Substitutions in an antibody Fv designed against a phage tail assembly protein

The target is a phage tail assembly protein from Klebsiella pneumoniae, possibly just one domain of it: MTESKTIPGNTAEIKLDFPFTTLGGVEISTVTMRSPTVRDRLINLKSNKPESDATLDLIANLCGLEASDLMNMEVSDYFLLEKQFNVFLLPLAKRAKVK

The starting binder is an antibody Fv with a heavy and a light chain: VH: QVQLKQSGPGLVQPSQSLSITCTVSGFPLDFYNVHWVRQSPGKGLEWLGVIEFYGDTEYNTPFTSRLSINKDNSKSQVFFKMNSLQSNDTAIYYCARDYLFNPGVLLYWGQGTLVTVSA VL: DILLTQSPVILSVSPGERVSFSCRASQSVFGELHWYQQRTNGSPRLLIKYESTLVSGIPSRFSGSGSGTDFTLSINSVESEDIADYYCQQSISYPLTFGAGTKLELK

The site is mostly helical. One side runs from target R41 to I59 and includes a loop at S47 to P50, followed by the acidic E51. The other runs from target F79 to V98, mixing hydrophobic residues such as F85, L89 and L90 with polar and charged ones. The heavy chain's CDR-H3 loop reaches both sides, the light chain meets the first, and CDR-H1 and CDR-H2 meet the second.

Binder residues are marked heavy or light, and numbering is sequential along each chain. All structures and outcomes here come from a structure prediction model, and none is measured experimentally. Each trial alters the reference, the best design so far, and is compared with it.

Trial 1 changes F to W at heavy position 101, in CDR-H3, and is predicted to impair binding. The phenylalanine lies among target P36, D40, R41, N44, L58, F85 and L89, and its backbone hydrogen bonds to R41. Tryptophan keeps those neighbors but loses the bond. Elsewhere, heavy N102 leaves target L45 and light K49 leaves target S47, although backbone bonds form to target N86 and E51. The larger ring may shift the loop without reaching anything new.

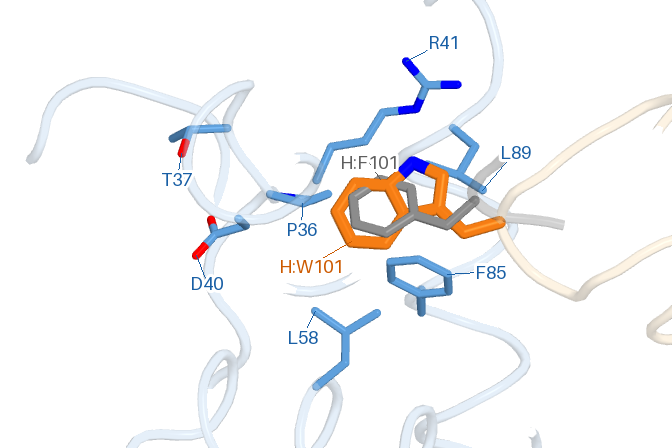
F to W at heavy position 101, with the old side chain gray, the new one orange and target residues, including R41, L58 and F85, blue. The close-ups each come from a single predicted structure, whose polar contacts are dashed; a bond that most other predictions lack is treated as absent in the text.

Trial 2, R to T at heavy position 97, is strongly disfavored by the calculation. The arginine, at the base of CDR-H3, forms a salt bridge with target E51. With threonine, the model cannot place the binder reliably, which suggests that the charge pair helps anchor it.

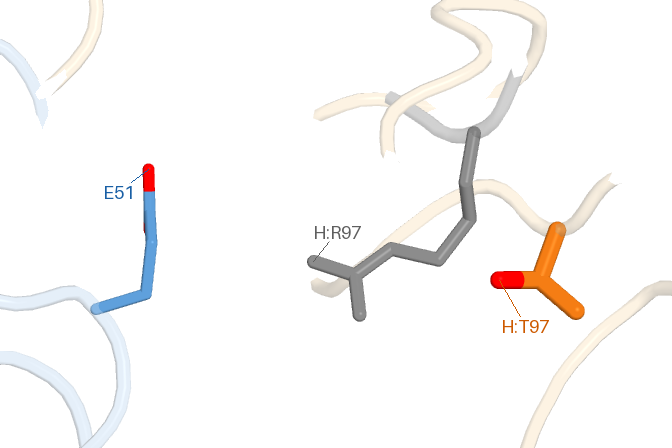
R to T at heavy position 97, with target E51.

Trial 3 makes the substitution R to N at heavy position 97, and the predicted effect is negative. Asparagine holds no consistent contact with the target, so the bridge to target E51 is gone, and CDR-H2 contacts shift toward target K97 and V98. Both replacements are polar but short and neutral, so this position probably needs arginine's charge and reach.

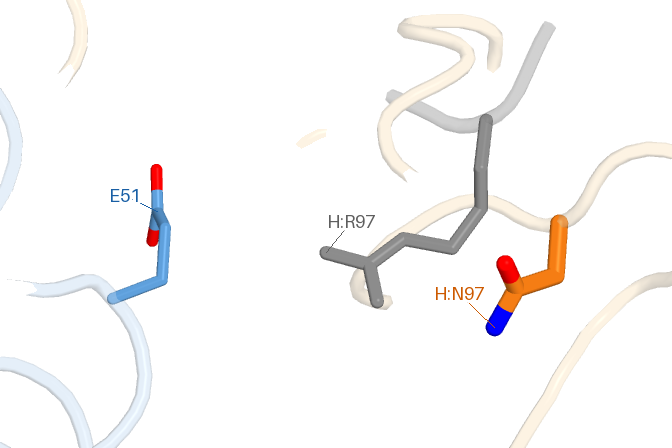
R to N at heavy position 97, with target E51.

Trial 4 changes Y to D at light position 50, in CDR-L2, and is predicted to be very damaging. The tyrosine hydrogen bonds to target R41 and rests against target L45. Aspartate might seem a natural partner for that arginine, yet no dependable bound arrangement emerges. A small, charged side chain is probably poor cover for the leucine.

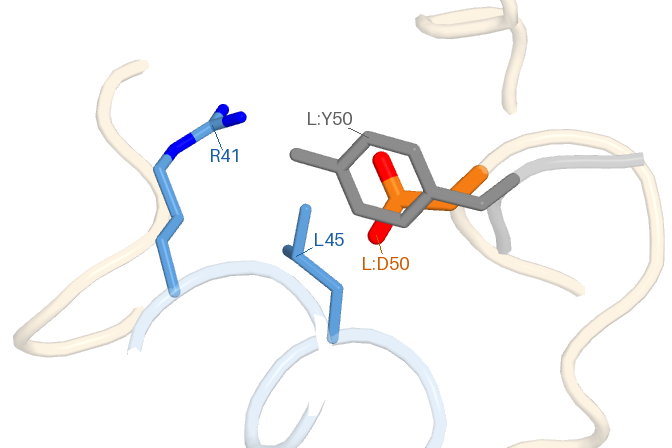
Y to D at light position 50, with target R41 and L45.

Trial 5, L to F at heavy position 100, is predicted to improve binding. Leucine touches target F85 and L89. Phenylalanine keeps F85, exchanges L89 for target T55 and E82, and gains a backbone hydrogen bond to target E51. Its broad ring appears to span the two sides of the site better, outweighing contacts lost elsewhere with target D40 and S47. This design becomes the reference.

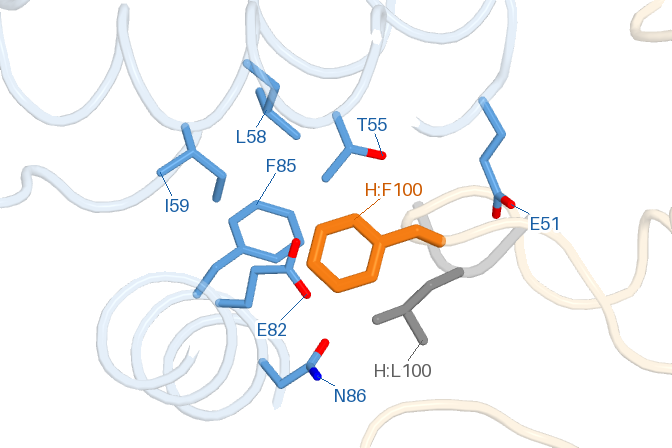
L to F at heavy position 100, among target residues including E51, T55, E82 and F85.

Trial 6 changes F to I at heavy position 101, giving a design that is less likely to bind, by the model. Isoleucine still meets target R41, N44, L58 and F85 but no longer reaches P36 or L89. Tryptophan also does worse than phenylalanine, so hydrophobicity alone seems insufficient here, and the shape of a bulky side chain may matter.

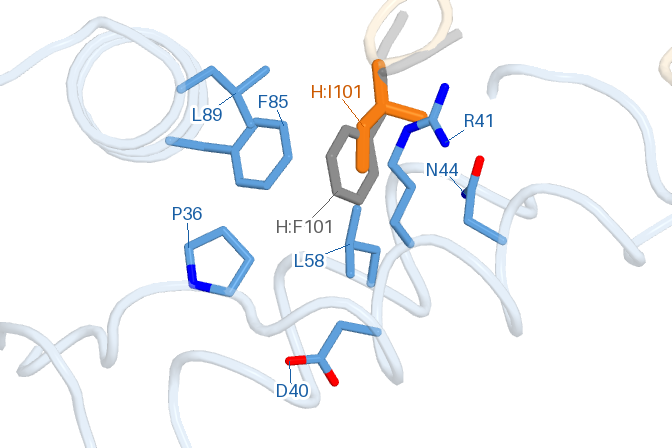
F to I at heavy position 101, with target residues including P36, R41, F85 and L89.

In trial 7, S to Y at light position 56 has a negative predicted effect. The serine, in CDR-L2, sits against target P50. Tyrosine retains that contact and adds target K49, so the contacts do not explain the result.

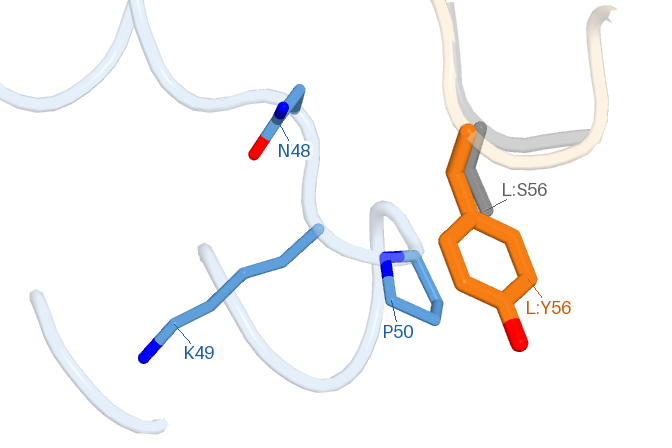
S to Y at light position 56, beside target N48, K49 and P50.

Trial 8, T to Q at light position 53, is predicted to impair binding severely. Threonine lies against target K46. Glutamine instead hydrogen bonds to the backbone of target L45, while heavy N102 loses its bond to target N44. The longer side chain may gain its bond by disturbing a close fit between CDR-L2 and the end of this helix.

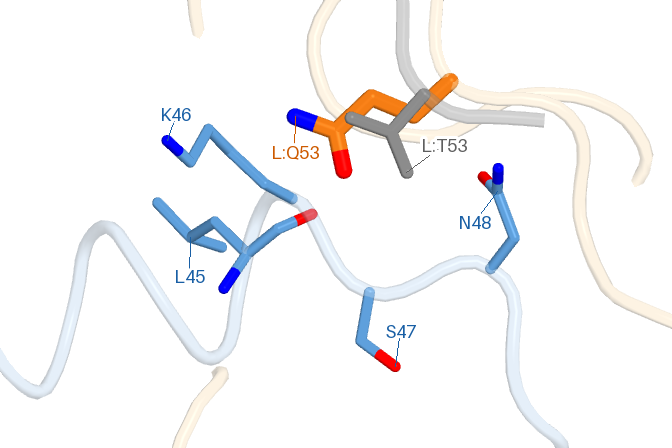
T to Q at light position 53, beside target L45, K46, S47 and N48.

Trial 9 changes F to I at heavy position 31, in CDR-H1, and the calculation strongly favors it. Both residues contact target F79, E82 and K83 and make a backbone hydrogen bond to target N86. Next door, heavy D30 gains a salt bridge with target K83, while heavy F101 loses target P36. The smaller side chain may let CDR-H1 settle better on the helix, though the contacts only partly explain so large a gain. The substitution joins heavy F100 in the reference.

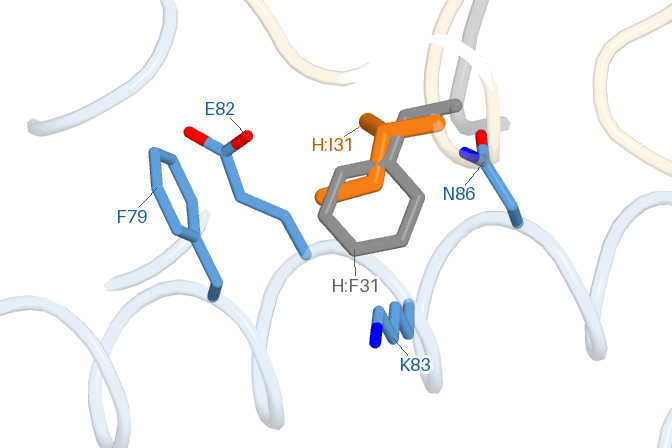
F to I at heavy position 31, with target F79, E82, K83 and N86.

Trial 10 combines P to L at heavy position 28 with F to G at heavy position 101, and the pair is predicted to be advantageous. Leucine, in CDR-H1, touches target F79 as proline does. Glycine gives up the ring's packing against target R41, N44, L58, F85 and L89, and makes a backbone hydrogen bond to R41. Heavy F53 gains target V87, and both it and heavy Y54 gain target V98, while the salt bridges to target K83 and K94 disappear. A more flexible CDR-H3 might let the binder reseat, but neither substitution is tested alone, so neither can take the credit. Both are carried into the reference.

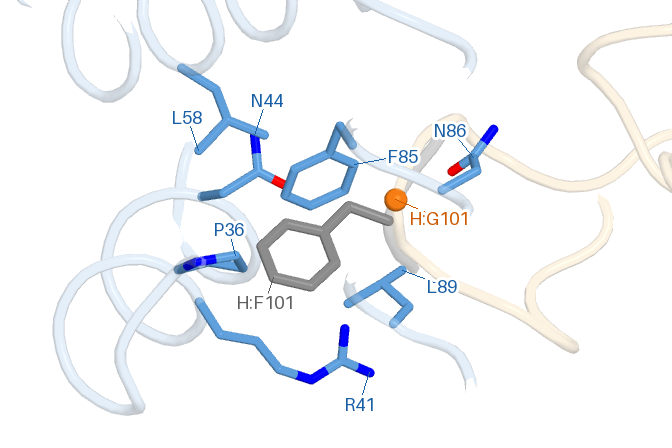
F to G at heavy position 101, with target residues including R41, N44, L58 and F85.

Trial 11, Y to T at heavy position 99, is predicted to be tolerated, with no clear change. Either residue touches target E51, so the aromatic ring seems dispensable. Light K49 loses its bond to the backbone of target L45 without evident cost. The reference keeps tyrosine.

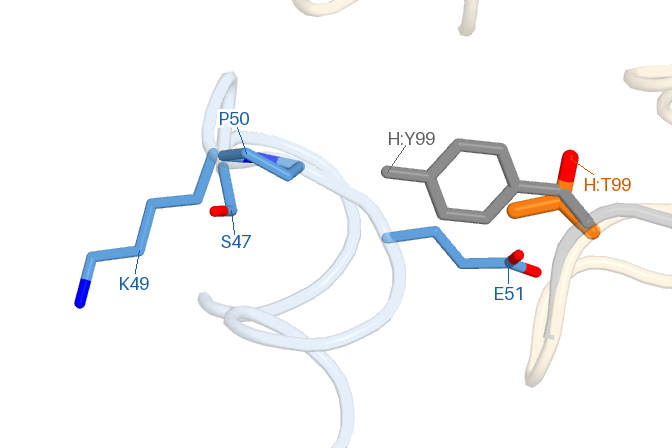
Y to T at heavy position 99, near target S47, K49, P50 and E51.

Trial 12 changes Y to R at heavy position 108, and the predicted effect is neutral. The tyrosine, at the end of CDR-H3, only grazes target E51, and arginine finds no lasting partner. A positive charge near a glutamate does not guarantee a salt bridge. The reference stands.

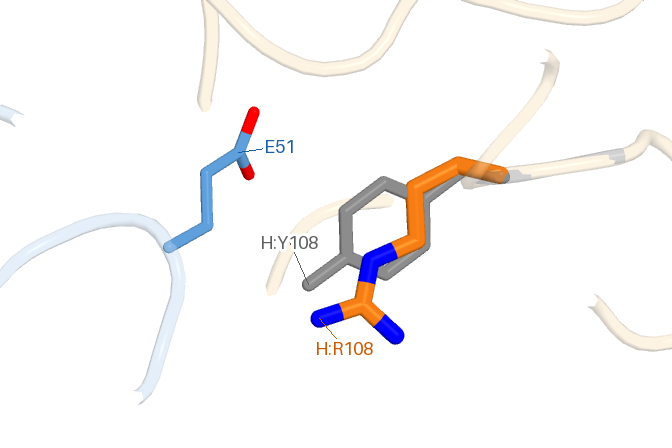
Y to R at heavy position 108, with target E51.

With N to I at heavy position 102, the design in trial 13 is about as likely to bind as the reference, by the model. A hydrogen bond to target N44 gives way to hydrophobic contact with target L45, and light K49 gains a bond to the backbone of target S47. The exchange appears even and is not kept.

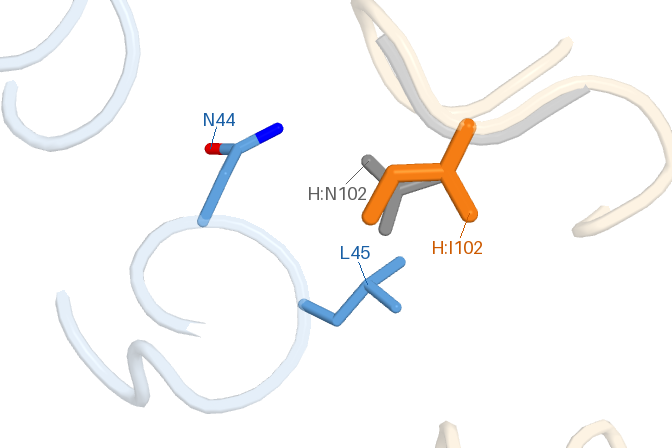
N to I at heavy position 102, beside target N44 and L45.

Trial 14, N to L at heavy position 102, leaves predicted binding essentially unchanged. Leucine makes the same exchange of target N44 for L45. Additions elsewhere, including a salt bridge from light E32 to target R41, bring no net benefit. The position seems to accept polar or hydrophobic chemistry, and asparagine stays.

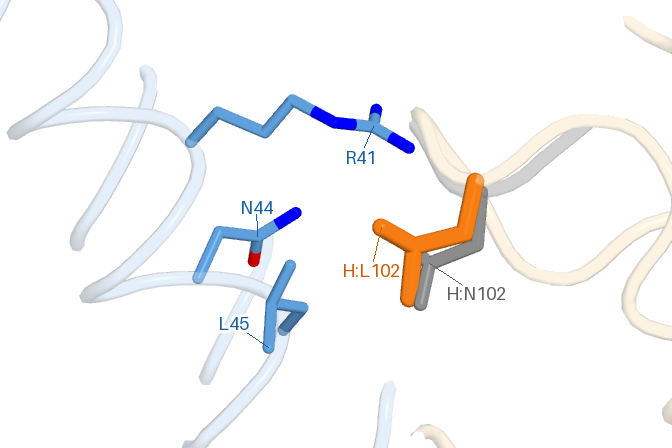
N to L at heavy position 102, beside target R41, N44 and L45.

Trial 15 pairs F to I at heavy position 100 with Y to T at light position 50, and is disfavored by the calculation. Isoleucine keeps the backbone bond to target E51 and picks up target N86, but loses the ring's packing against E51 and I59. Threonine hardly reaches target L45, which tyrosine covers. Heavy N102 and P103 also lose target N44 and L89, respectively. The removal of either ring, or both, could be responsible.

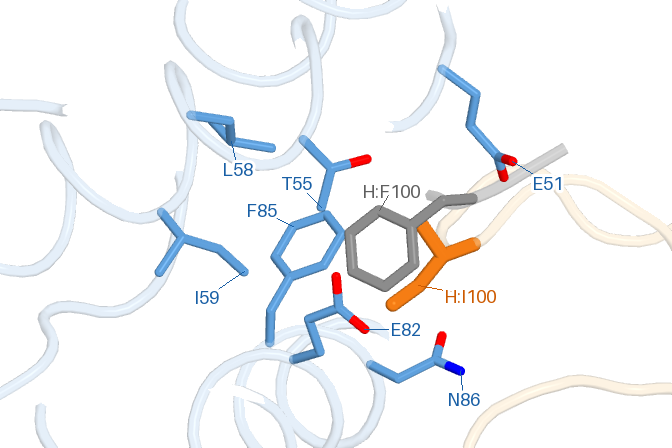
F to I at heavy position 100, among target residues including E51, T55, I59 and F85.

Trial 16 changes Y to F at light position 50 and is predicted to be tolerated, without a gain. Both rings lie against target L45. In this reference the tyrosine no longer bonds to target R41, which may be why its hydroxyl can go. Together with the aspartate and threonine variants, this points to the ring as the useful part. Tyrosine is retained.

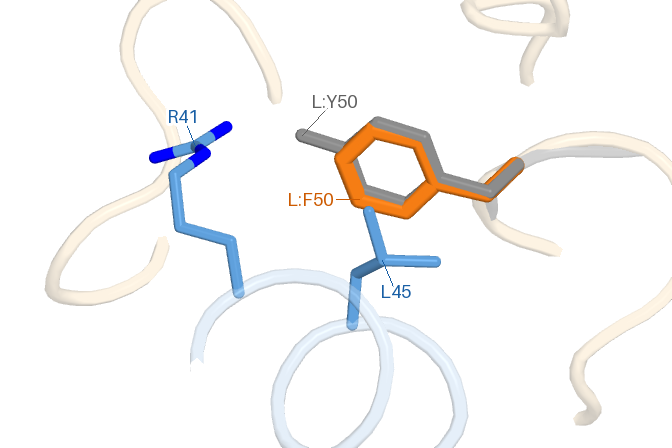
Y to F at light position 50, with target R41 and L45.

Trial 17 combines Y to H at heavy position 108 with L to T at light position 54, and the calculation neither favors nor disfavors the pair. Before and after, the heavy residue just brushes target E51 and the light residue target N48. Both positions appear peripheral, and neither substitution is kept.

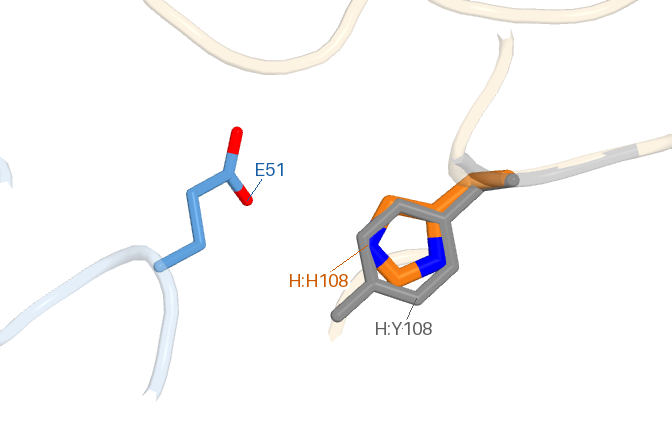
Y to H at heavy position 108, with target E51.

The best design is the reference from trial 10, which is far more likely to bind than the starting design, by the model, and has a confidently predicted interface. Its substitutions are all in the heavy chain: P to L at position 28, F to I at position 31, L to F at position 100 and F to G at position 101.

Its sequence is: VH: QVQLKQSGPGLVQPSQSLSITCTVSGFLLDIYNVHWVRQSPGKGLEWLGVIEFYGDTEYNTPFTSRLSINKDNSKSQVFFKMNSLQSNDTAIYYCARDYFGNPGVLLYWGQGTLVTVSA VL: DILLTQSPVILSVSPGERVSFSCRASQSVFGELHWYQQRTNGSPRLLIKYESTLVSGIPSRFSGSGSGTDFTLSINSVESEDIADYYCQQSISYPLTFGAGTKLELK

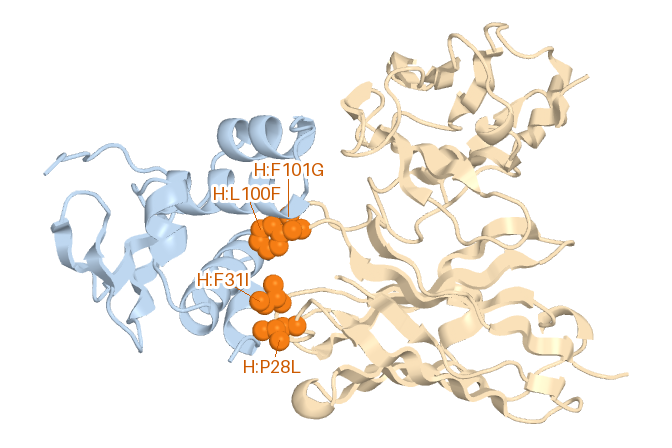
The whole final complex, with the target pale blue, the binder pale orange and the side chains that differ from the start as orange spheres.

Against this target, the predictions favor arginine at heavy position 97 to pair with target E51, and phenylalanine at heavy position 100 to lie among target T55, I59, E82 and F85. They prefer isoleucine to phenylalanine at heavy position 31, against target F79 and E82. Glycine at heavy position 101 and leucine at heavy position 28 are supported as a pair. In the light chain, they favor an aromatic ring at position 50 over target L45, and the compact threonine at position 53 beside target K46. Heavy F53 and Y54 cover target L90 and V98, and heavy D56 pairs with target K97, though no trial tests these residues.

Heavy positions 99, 102 and 108 and light position 54 tolerate the substitutions tried. The predictions argue against a short neutral residue at heavy position 97, tryptophan or isoleucine at heavy position 101, aspartate at light position 50, glutamine at light position 53 and tyrosine at light position 56. Overall, they favor keeping the charge pair and fitting hydrophobic side chains to the helices, with no consistent reward for extra bulk or extra contacts.